Scientist: The target is an HAD-IIIA family hydrolase from Oscillatoriales, possibly just one domain of it: MTTQPPLLLLDKDGTLVKPKSRQRFVQNPWDQKPIVGVQKVVTQYKQDGWNIVICSNQGGVEAGHKTLQEAMQEMRFCLELFPEIEECYFCPDLQGKKCLRYWRNEDWQDNHILYSPTSNQTVELKLQGKFRKPGPGMLLLARDIHNASECLFVGDRPEDKAAAEAADIPFVWAKEFIAK

The starting minibinder is: MTLKEWFEELIKDQSAEVQYEMRALYRWLIKEHKTSGLTDEEFSALARAILTETVPLLAEDDRERKAAQ

Backbone model:
């Protein structure tokens, strides 16, 4: 008898990390530091048997503030800060059309899949155009891939809560998560 | 001295929290180098610059966090 593990989904900016530079946005891929208190709670969830993933809007790529390669480097640095987190999902556009699923491996090569209407990857119609939060697409994709027994989404922005509601996934504010 | 030995010397007197964050940055830099296209010499110079610049930012943040406890 096998039960699939529960899935903890986490926003990145403002939930896991903040800029070292103290600017509003991450200025380069390594401009990230853990938010005080969050690592302890992430560790506890991993020890309790949860799978843990990131779901992040990265519309700065389409907006021209960073390249896709820089966004991937940024996500990889966040994964180095949080070894409990196996993979991330991010939407690089402003219309919710694309999602990159990105996982850790020894050398960070051949470790992503692009989900889009025009990619070789299958995208279910319910997810197309819905990857950018407040759309539920990244949350639903991650839940489906992990076949999760239960889910919890943690974020710090209204669009995070809206994405969780649209996905019918319980939501906790980042500040309440850190207080646990 | 090797880049690794230099790095360990760079952070040896920092708090456990700063060392943790700096080691994550070090691991990330080494992994990013694998696809960077830089020679080992070019990479070492860039890595040393990034690591040297980052230590005081993390040390100041750590002092502020501890003062607020």

All structures and binding effects here are computed predictions that only experiments could confirm.

The first step combines L25D and R27K in the binder's second helix with E64Y in its third. What happens?

Colleague: Predicted binding is greatly reduced, and the binder has no reliable placement. Its Leu25 had rested against the target's Trp30 and Phe77, an aromatic patch that probably suits aspartate poorly. Arg27 and Glu64 had formed salt bridges with the target's Glu80 and Arg22, respectively, so any of the edits could contribute.

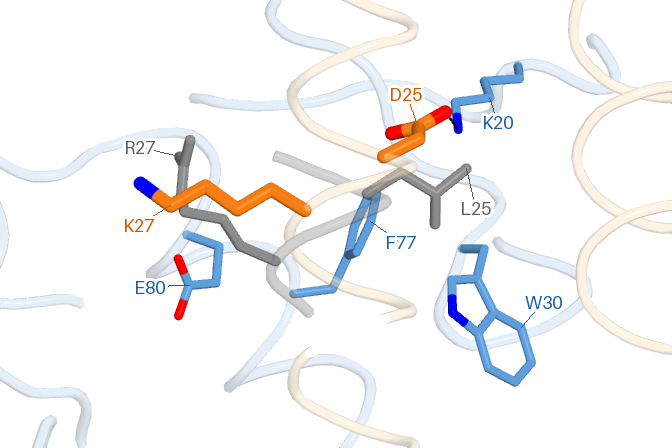
L25D and R27K near the target's Trp30, Phe77 and Glu80, with old side chains gray, new ones orange and target residues blue. Only one of the repeated predictions is pictured each time, with dashes for its possible hydrogen bonds; the text goes by what most predictions agree on, which may be fewer bonds.

Scientist: What about Y20F, K31Q and L58F on the starting design?

Colleague: That combination is predicted to be very harmful, leaving the binding arrangement uncertain. Phenylalanine lacks the hydroxyl of Tyr20, which hydrogen-bonded to the backbone of the target's Leu81. Glutamine cannot keep Lys31's salt bridge to the target's Glu80, and Phe58 adds bulk where leucine met the target's Lys20. Their effects can't be separated.

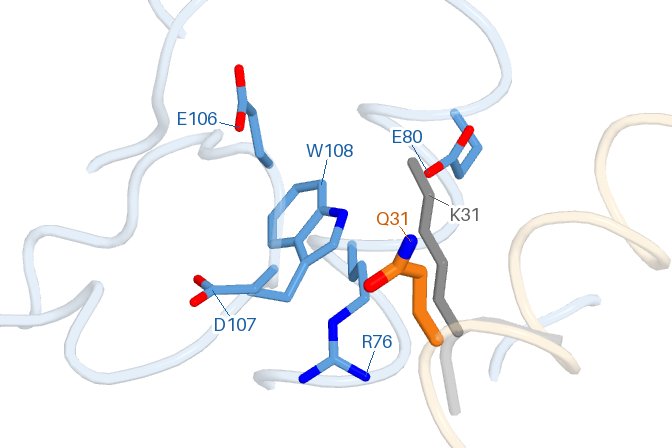
K31Q near the target's Arg76, Glu80 and Trp108.

Scientist: And E64K alone, in the third helix?

Colleague: Predicted binding is improved, making this the running best. The contacts don't explain it: a salt bridge to the target's Arg22 gives way to two neighboring positive charges, and the binder's Lys31 stops nestling against the target's Glu80. Apparently the bridge at position 64 is dispensable.

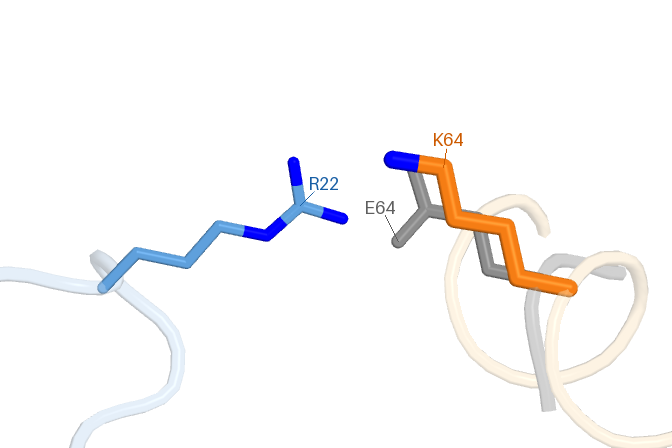
E64K beside the target's Arg22.

Scientist: With Lys64 carried forward, how do I50Y and R65E fare in the same helix?

Colleague: Predicted binding is sharply reduced, with no dependable docking. Ile50 had touched the target's Trp30, where a larger, more polar tyrosine may fit badly. Arg65 had lain against the target's Val36 and near its Lys33. Glutamate might seem a better neighbor for that lysine, but the pair of edits shows no benefit.

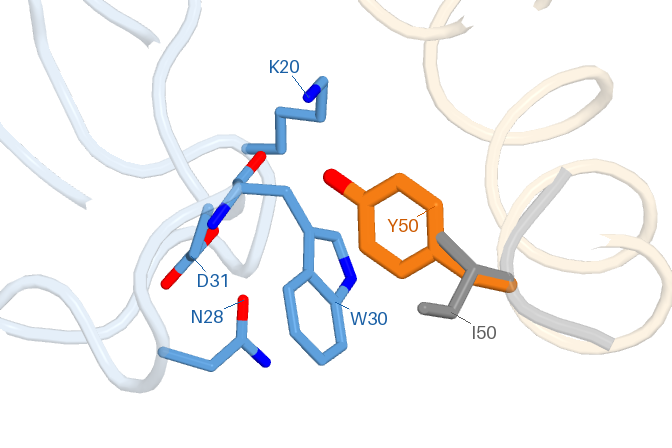
I50Y near the target's Trp30, with the variant overlaid on the earlier design's pose.

Scientist: Next come E21Q in the second helix and E60R in the third.

Colleague: Together they are predicted to be very harmful, and the complex cannot be modelled with confidence. Glu21 had formed a salt bridge with the target's Lys33 and leaned on its Pro34. Glutamine keeps the shape but drops the charge. Glu60 only grazed the target's Arg22, though arginine there could repel it. Either change might matter.

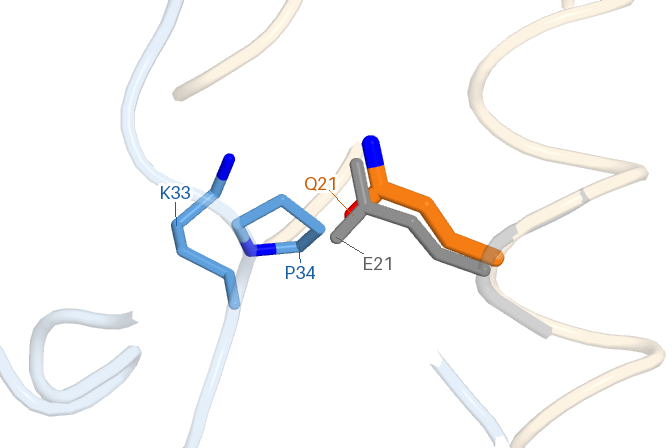
E21Q near the target's Lys33 and Pro34, with the variant overlaid on the earlier design's pose.

Scientist: What do W28Y and K31H do in the second helix?

Colleague: Predicted binding is much reduced. Tyr28 keeps tryptophan's contacts with the target's Trp30, Gln73, Arg76 and Phe77, but loses Pro29, Glu80 and a hydrogen bond to the Gln73 backbone. His31 trades the Glu80 salt bridge for hydrogen bonds to the target's Arg76 and Glu106. The binder's Lys34 and Thr35 gain contacts, while its Glu32 loses a salt bridge to Arg76. The new interactions apparently don't make up for the old.

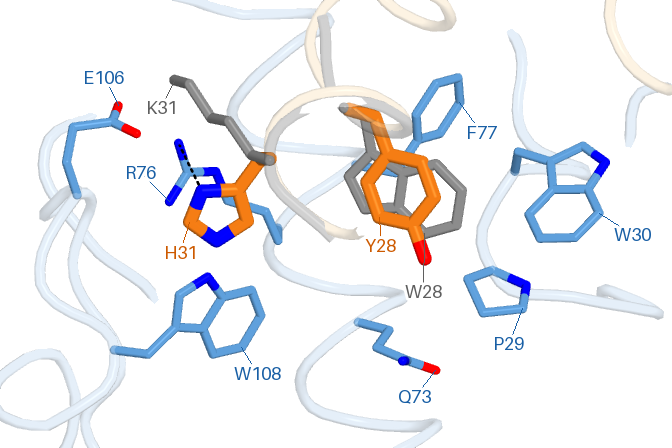
W28Y and K31H among the target's Trp30, Gln73, Arg76, Phe77, Glu106 and Trp108.

Scientist: Suppose the step is K4E in the first helix, W28F, and the reversion K64E.

Colleague: This set is predicted to be helpful, and all three edits enter the running best. Phe28 covers a smaller patch than tryptophan did, just the target's Gln73, Arg76 and Phe77. Glu64 restores the salt bridge to the target's Arg22, and Lys31 again lies against the target's Glu80. Position 4 has no lasting contact either way. No single edit can take the credit, but tryptophan's extra reach seems unnecessary.

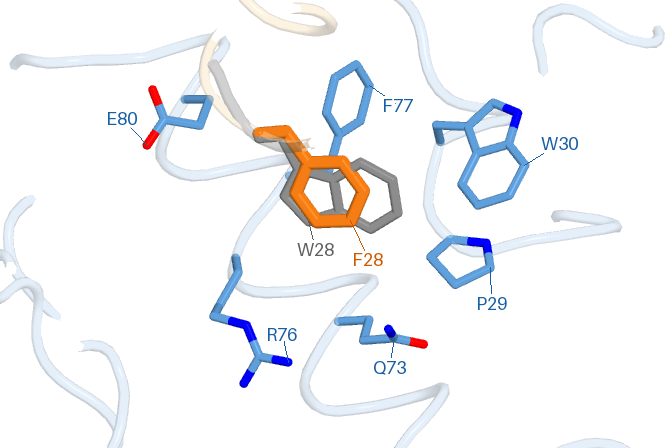
W28F near the target's Gln73, Arg76 and Phe77.

Scientist: How about A24H with K31M, both in the second helix?

Colleague: Predicted binding is heavily reduced, and no convincing placement emerges. Little Ala24 had tucked against the target's Glu80 and Leu81, where a histidine ring may lack room. Methionine is long like lysine, but cannot pair electrostatically with Glu80. Crowding, lost charge or both could be responsible.

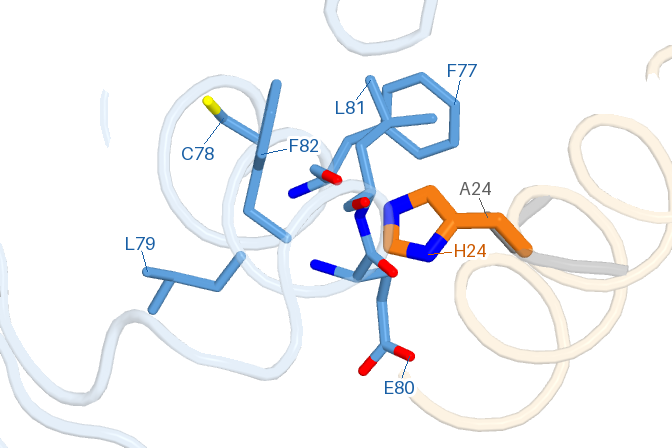
A24H near the target's Glu80 and Leu81, with the variant overlaid on the earlier design's pose.

Scientist: And H33R, further along that helix?

Colleague: It is predicted to be harmful. Neither histidine nor arginine touches the target consistently here, so the contacts offer no explanation.

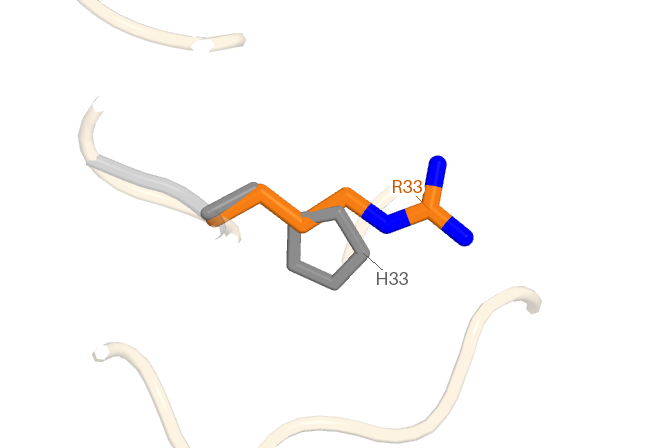
H33R, with no target residue close enough to be shown.

Scientist: What does T54D do in the third helix?

Colleague: Predicted binding is improved, and Asp54 joins the running best. Threonine merely sat against the target's Lys20. Aspartate keeps that contact and adds a salt bridge. As this is the only edit, pairing a carboxylate with the nearby positive charge is the likely reason.

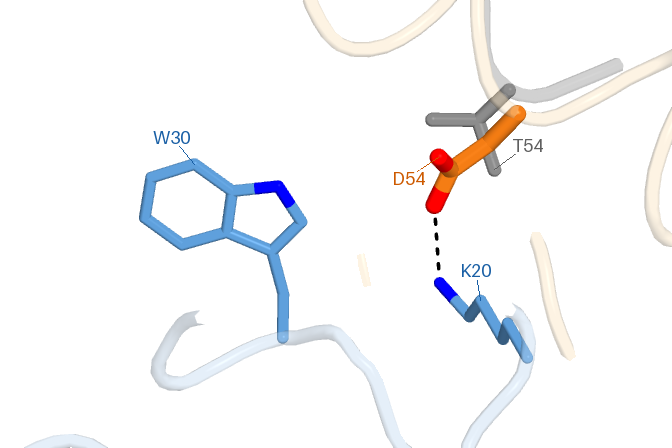
T54D near the target's Lys20 and Trp30.

Scientist: Now take F28V and T35Y in the second helix, plus R65Y in the third.

Colleague: The trio is predicted to be very harmful, with no trustworthy bound arrangement. Valine is probably too short to replace the ring against the target's Gln73, Arg76 and Phe77. The tyrosines also put bulky rings where Thr35 met the target's Gln109 and Arg65 met its Val36, so valine may not be solely responsible.

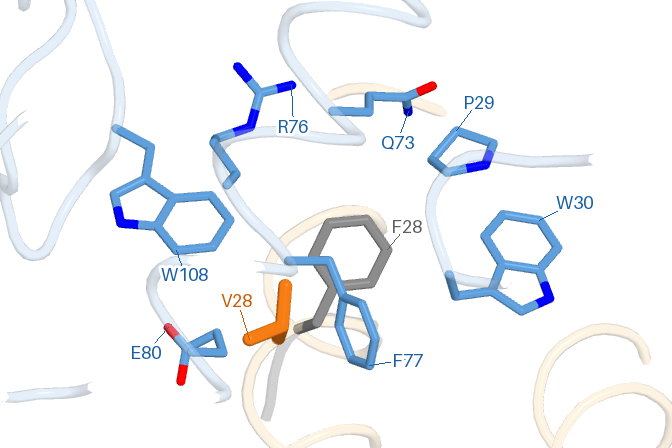
F28V near the target's Gln73, Arg76 and Phe77, with the variant overlaid on the earlier design's pose.

Scientist: What about W6F in the first helix?

Colleague: Predicted binding is essentially unchanged, so the running best keeps Trp6. Neither ring engages the target steadily. A salt bridge that the running best has between its Lys31 and the target's Glu106 disappears, without evident cost.

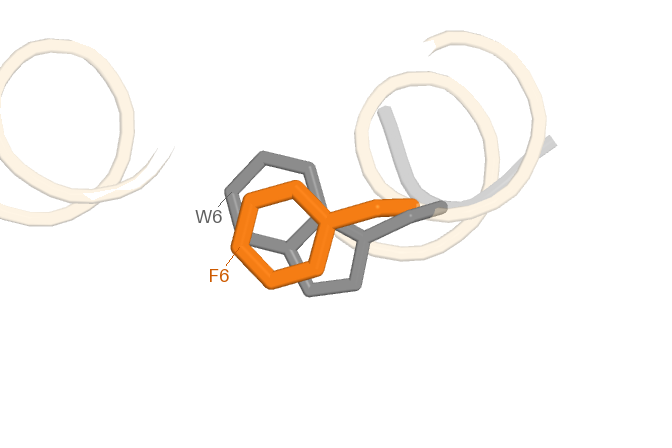
W6F, with no target residue near enough to be drawn.

Scientist: And A49K with L57I, both in the third helix?

Colleague: The pair is predicted to be helpful, and both are carried forward. The contacts say little about why. Position 49 stays clear of the target, Ile57 only begins to brush the target's Lys20, and the bridge from Lys31 to the target's Glu106 is lost here too.

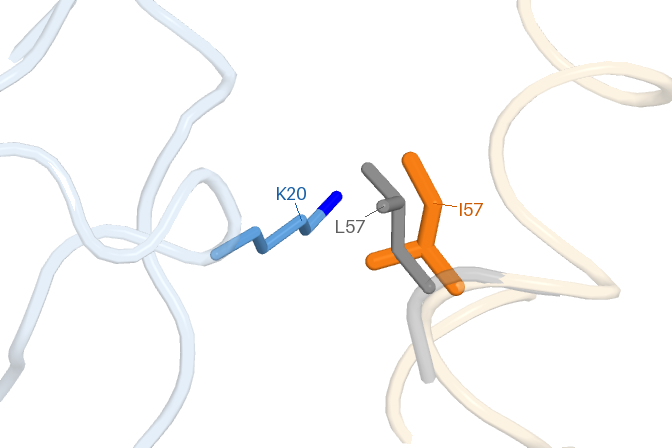
L57I beside the target's Lys20.

Scientist: What happens with E21R in the second helix?

Colleague: Predicted binding is reduced. Arginine gives up the salt bridge to the target's Lys33, instead reaching its Pro83 and hydrogen-bonding to its Leu81 backbone. The binder shifts, so Tyr20 loses its own bond to that backbone and Ala24 leaves the target's Glu80 and Leu81. New contacts from the binder's Phe28, Leu46 and Glu53 apparently don't compensate. Together with the earlier glutamine, this suggests that position 21 needs its negative charge.

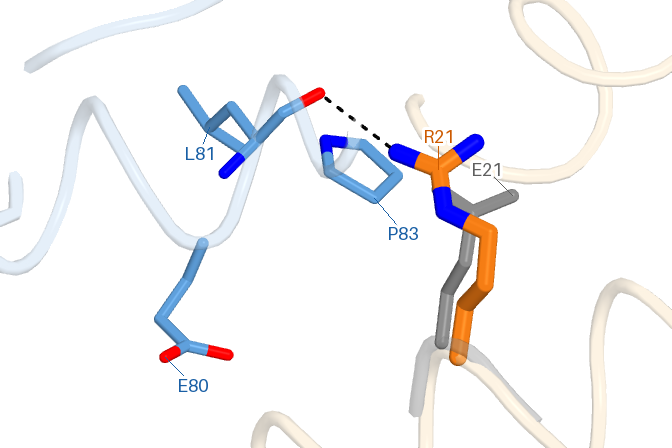
E21R near the target's Glu80, Leu81 and Pro83, with the old binder overlaid on the new pose.

Scientist: And E32R, in the same helix?

Colleague: That one is predicted to be very harmful. Glu32 had a hydrogen bond to the target's Gln73 and a salt bridge to its Arg76. Arginine loses both and only skims the target's Trp30 and Gln73. The bridge from the binder's Glu21 to the target's Lys33 also goes. Probably Arg76 needs an acidic partner here, and reversing the charge unsettles the wider interface.

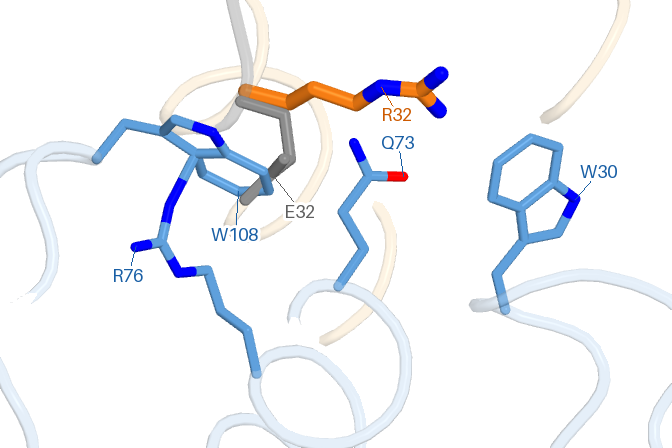
E32R near the target's Trp30, Gln73 and Arg76.

Scientist: How does the reversion F28W fare with K31R, plus A59V in the third helix?

Colleague: The combination is predicted to be harmless but brings no gain, so it isn't kept. Trp28 regains the target's Pro29, Trp30 and Glu80 and the Gln73 backbone bond. Arg31 reproduces lysine's contacts with the target's Glu80 and Trp108, salt bridge included. Position 59 stays off the interface. Either ring seems acceptable at 28, and either long, positive side chain at 31.

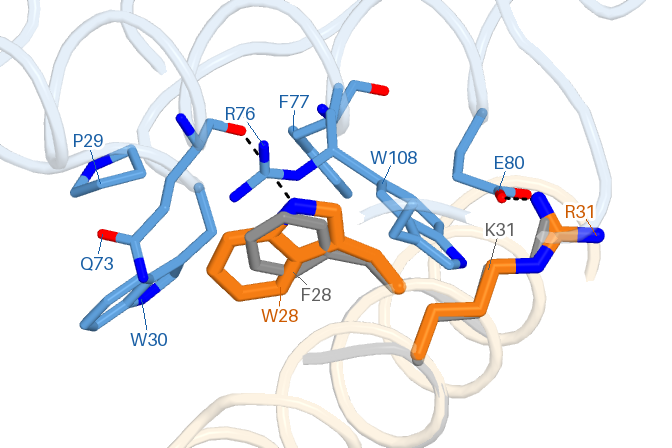
F28W and K31R among the target's Trp30, Gln73, Arg76, Phe77, Glu80 and Trp108.

Scientist: What about E64I in the third helix?

Colleague: Predicted binding is about unchanged, and Glu64 stays. Isoleucine loses the salt bridge to the target's Arg22 and hardly reaches that residue. As with lysine earlier, removing the bridge has no apparent cost.

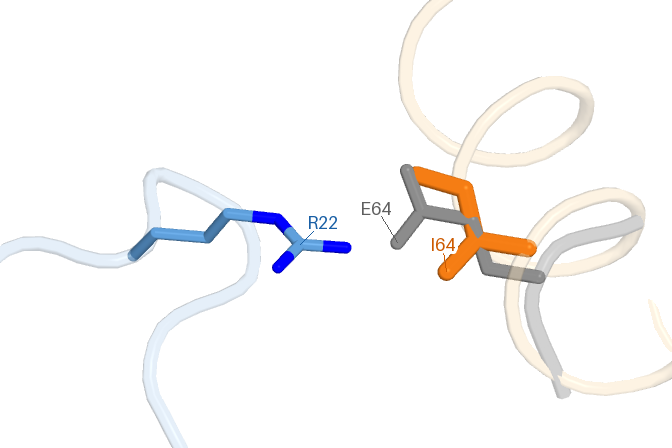
E64I beside the target's Arg22.

Scientist: And K49E, P56A and D61E, all in that helix?

Colleague: They are predicted to be harmless, with no real improvement, and none is adopted. Positions 49 and 56 make no stable target contact. Glu61 still lies against the target's Lys33 but loses aspartate's salt bridges to Lys33 and Arg22, while the binder's Arg65 leaves the target's Val36. These contacts seem expendable, unless the edits offset one another.

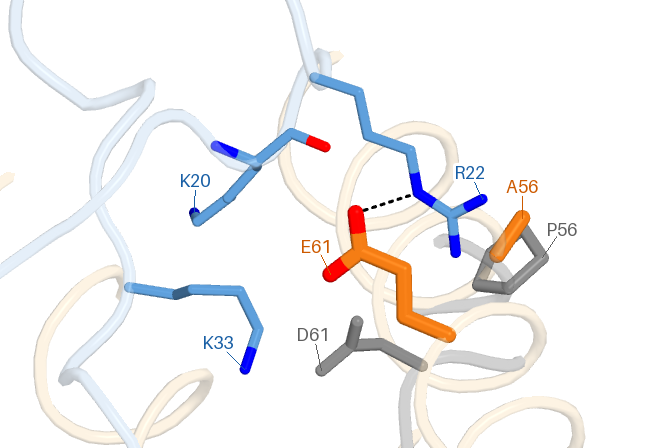
D61E and P56A near the target's Lys20, Arg22 and Lys33.

Scientist: Which design comes out best overall?

Colleague: The one carrying K4E, W28F, A49K, T54D and L57I, with Glu64 restored. Its predicted binding is greatly improved over the start, and its interface is modelled with confidence. Its sequence is: MTLEEWFEELIKDQSAEVQYEMRALYRFLIKEHKTSGLTDEEFSALARKILTEDVPILAEDDRERKAAQ

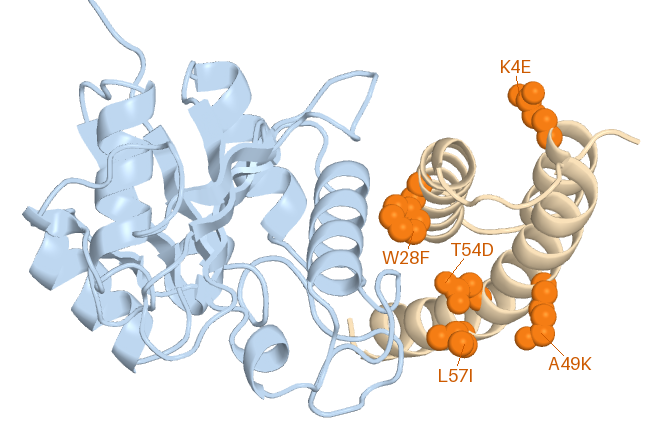
The whole final complex, with the target pale blue, the binder pale orange and side chains that differ from the start as orange spheres.

Scientist: So what does this target want from a binder?

Colleague: The predictions favor an interface carried mainly by the binder's second helix, with phenylalanine or tryptophan at 28 against the target's Gln73, Arg76 and Phe77. They favor acidic side chains at 21, 32 and 54, facing the target's Lys33, Arg76 and Lys20, respectively. Single edits support each of those charge pairings.

They also favor lysine or arginine at 31 beside the target's Glu80, a small Ala24, hydrophobic Leu25 and Ile50 against the target's Trp30, and Tyr20 and Arg27 as hydrogen-bond donors to the target's backbone. That evidence is weaker, because these positions changed only alongside others. The salt bridges from 61 and 64 appear optional.

The clearest things to avoid are charge reversals at 21 and 32, along with arginine at 33 for reasons the contacts don't reveal. More tentatively, the predictions argue against bulk at 24 or 50, a charge at 25, valine or tyrosine at 28, and an uncharged side chain at 31.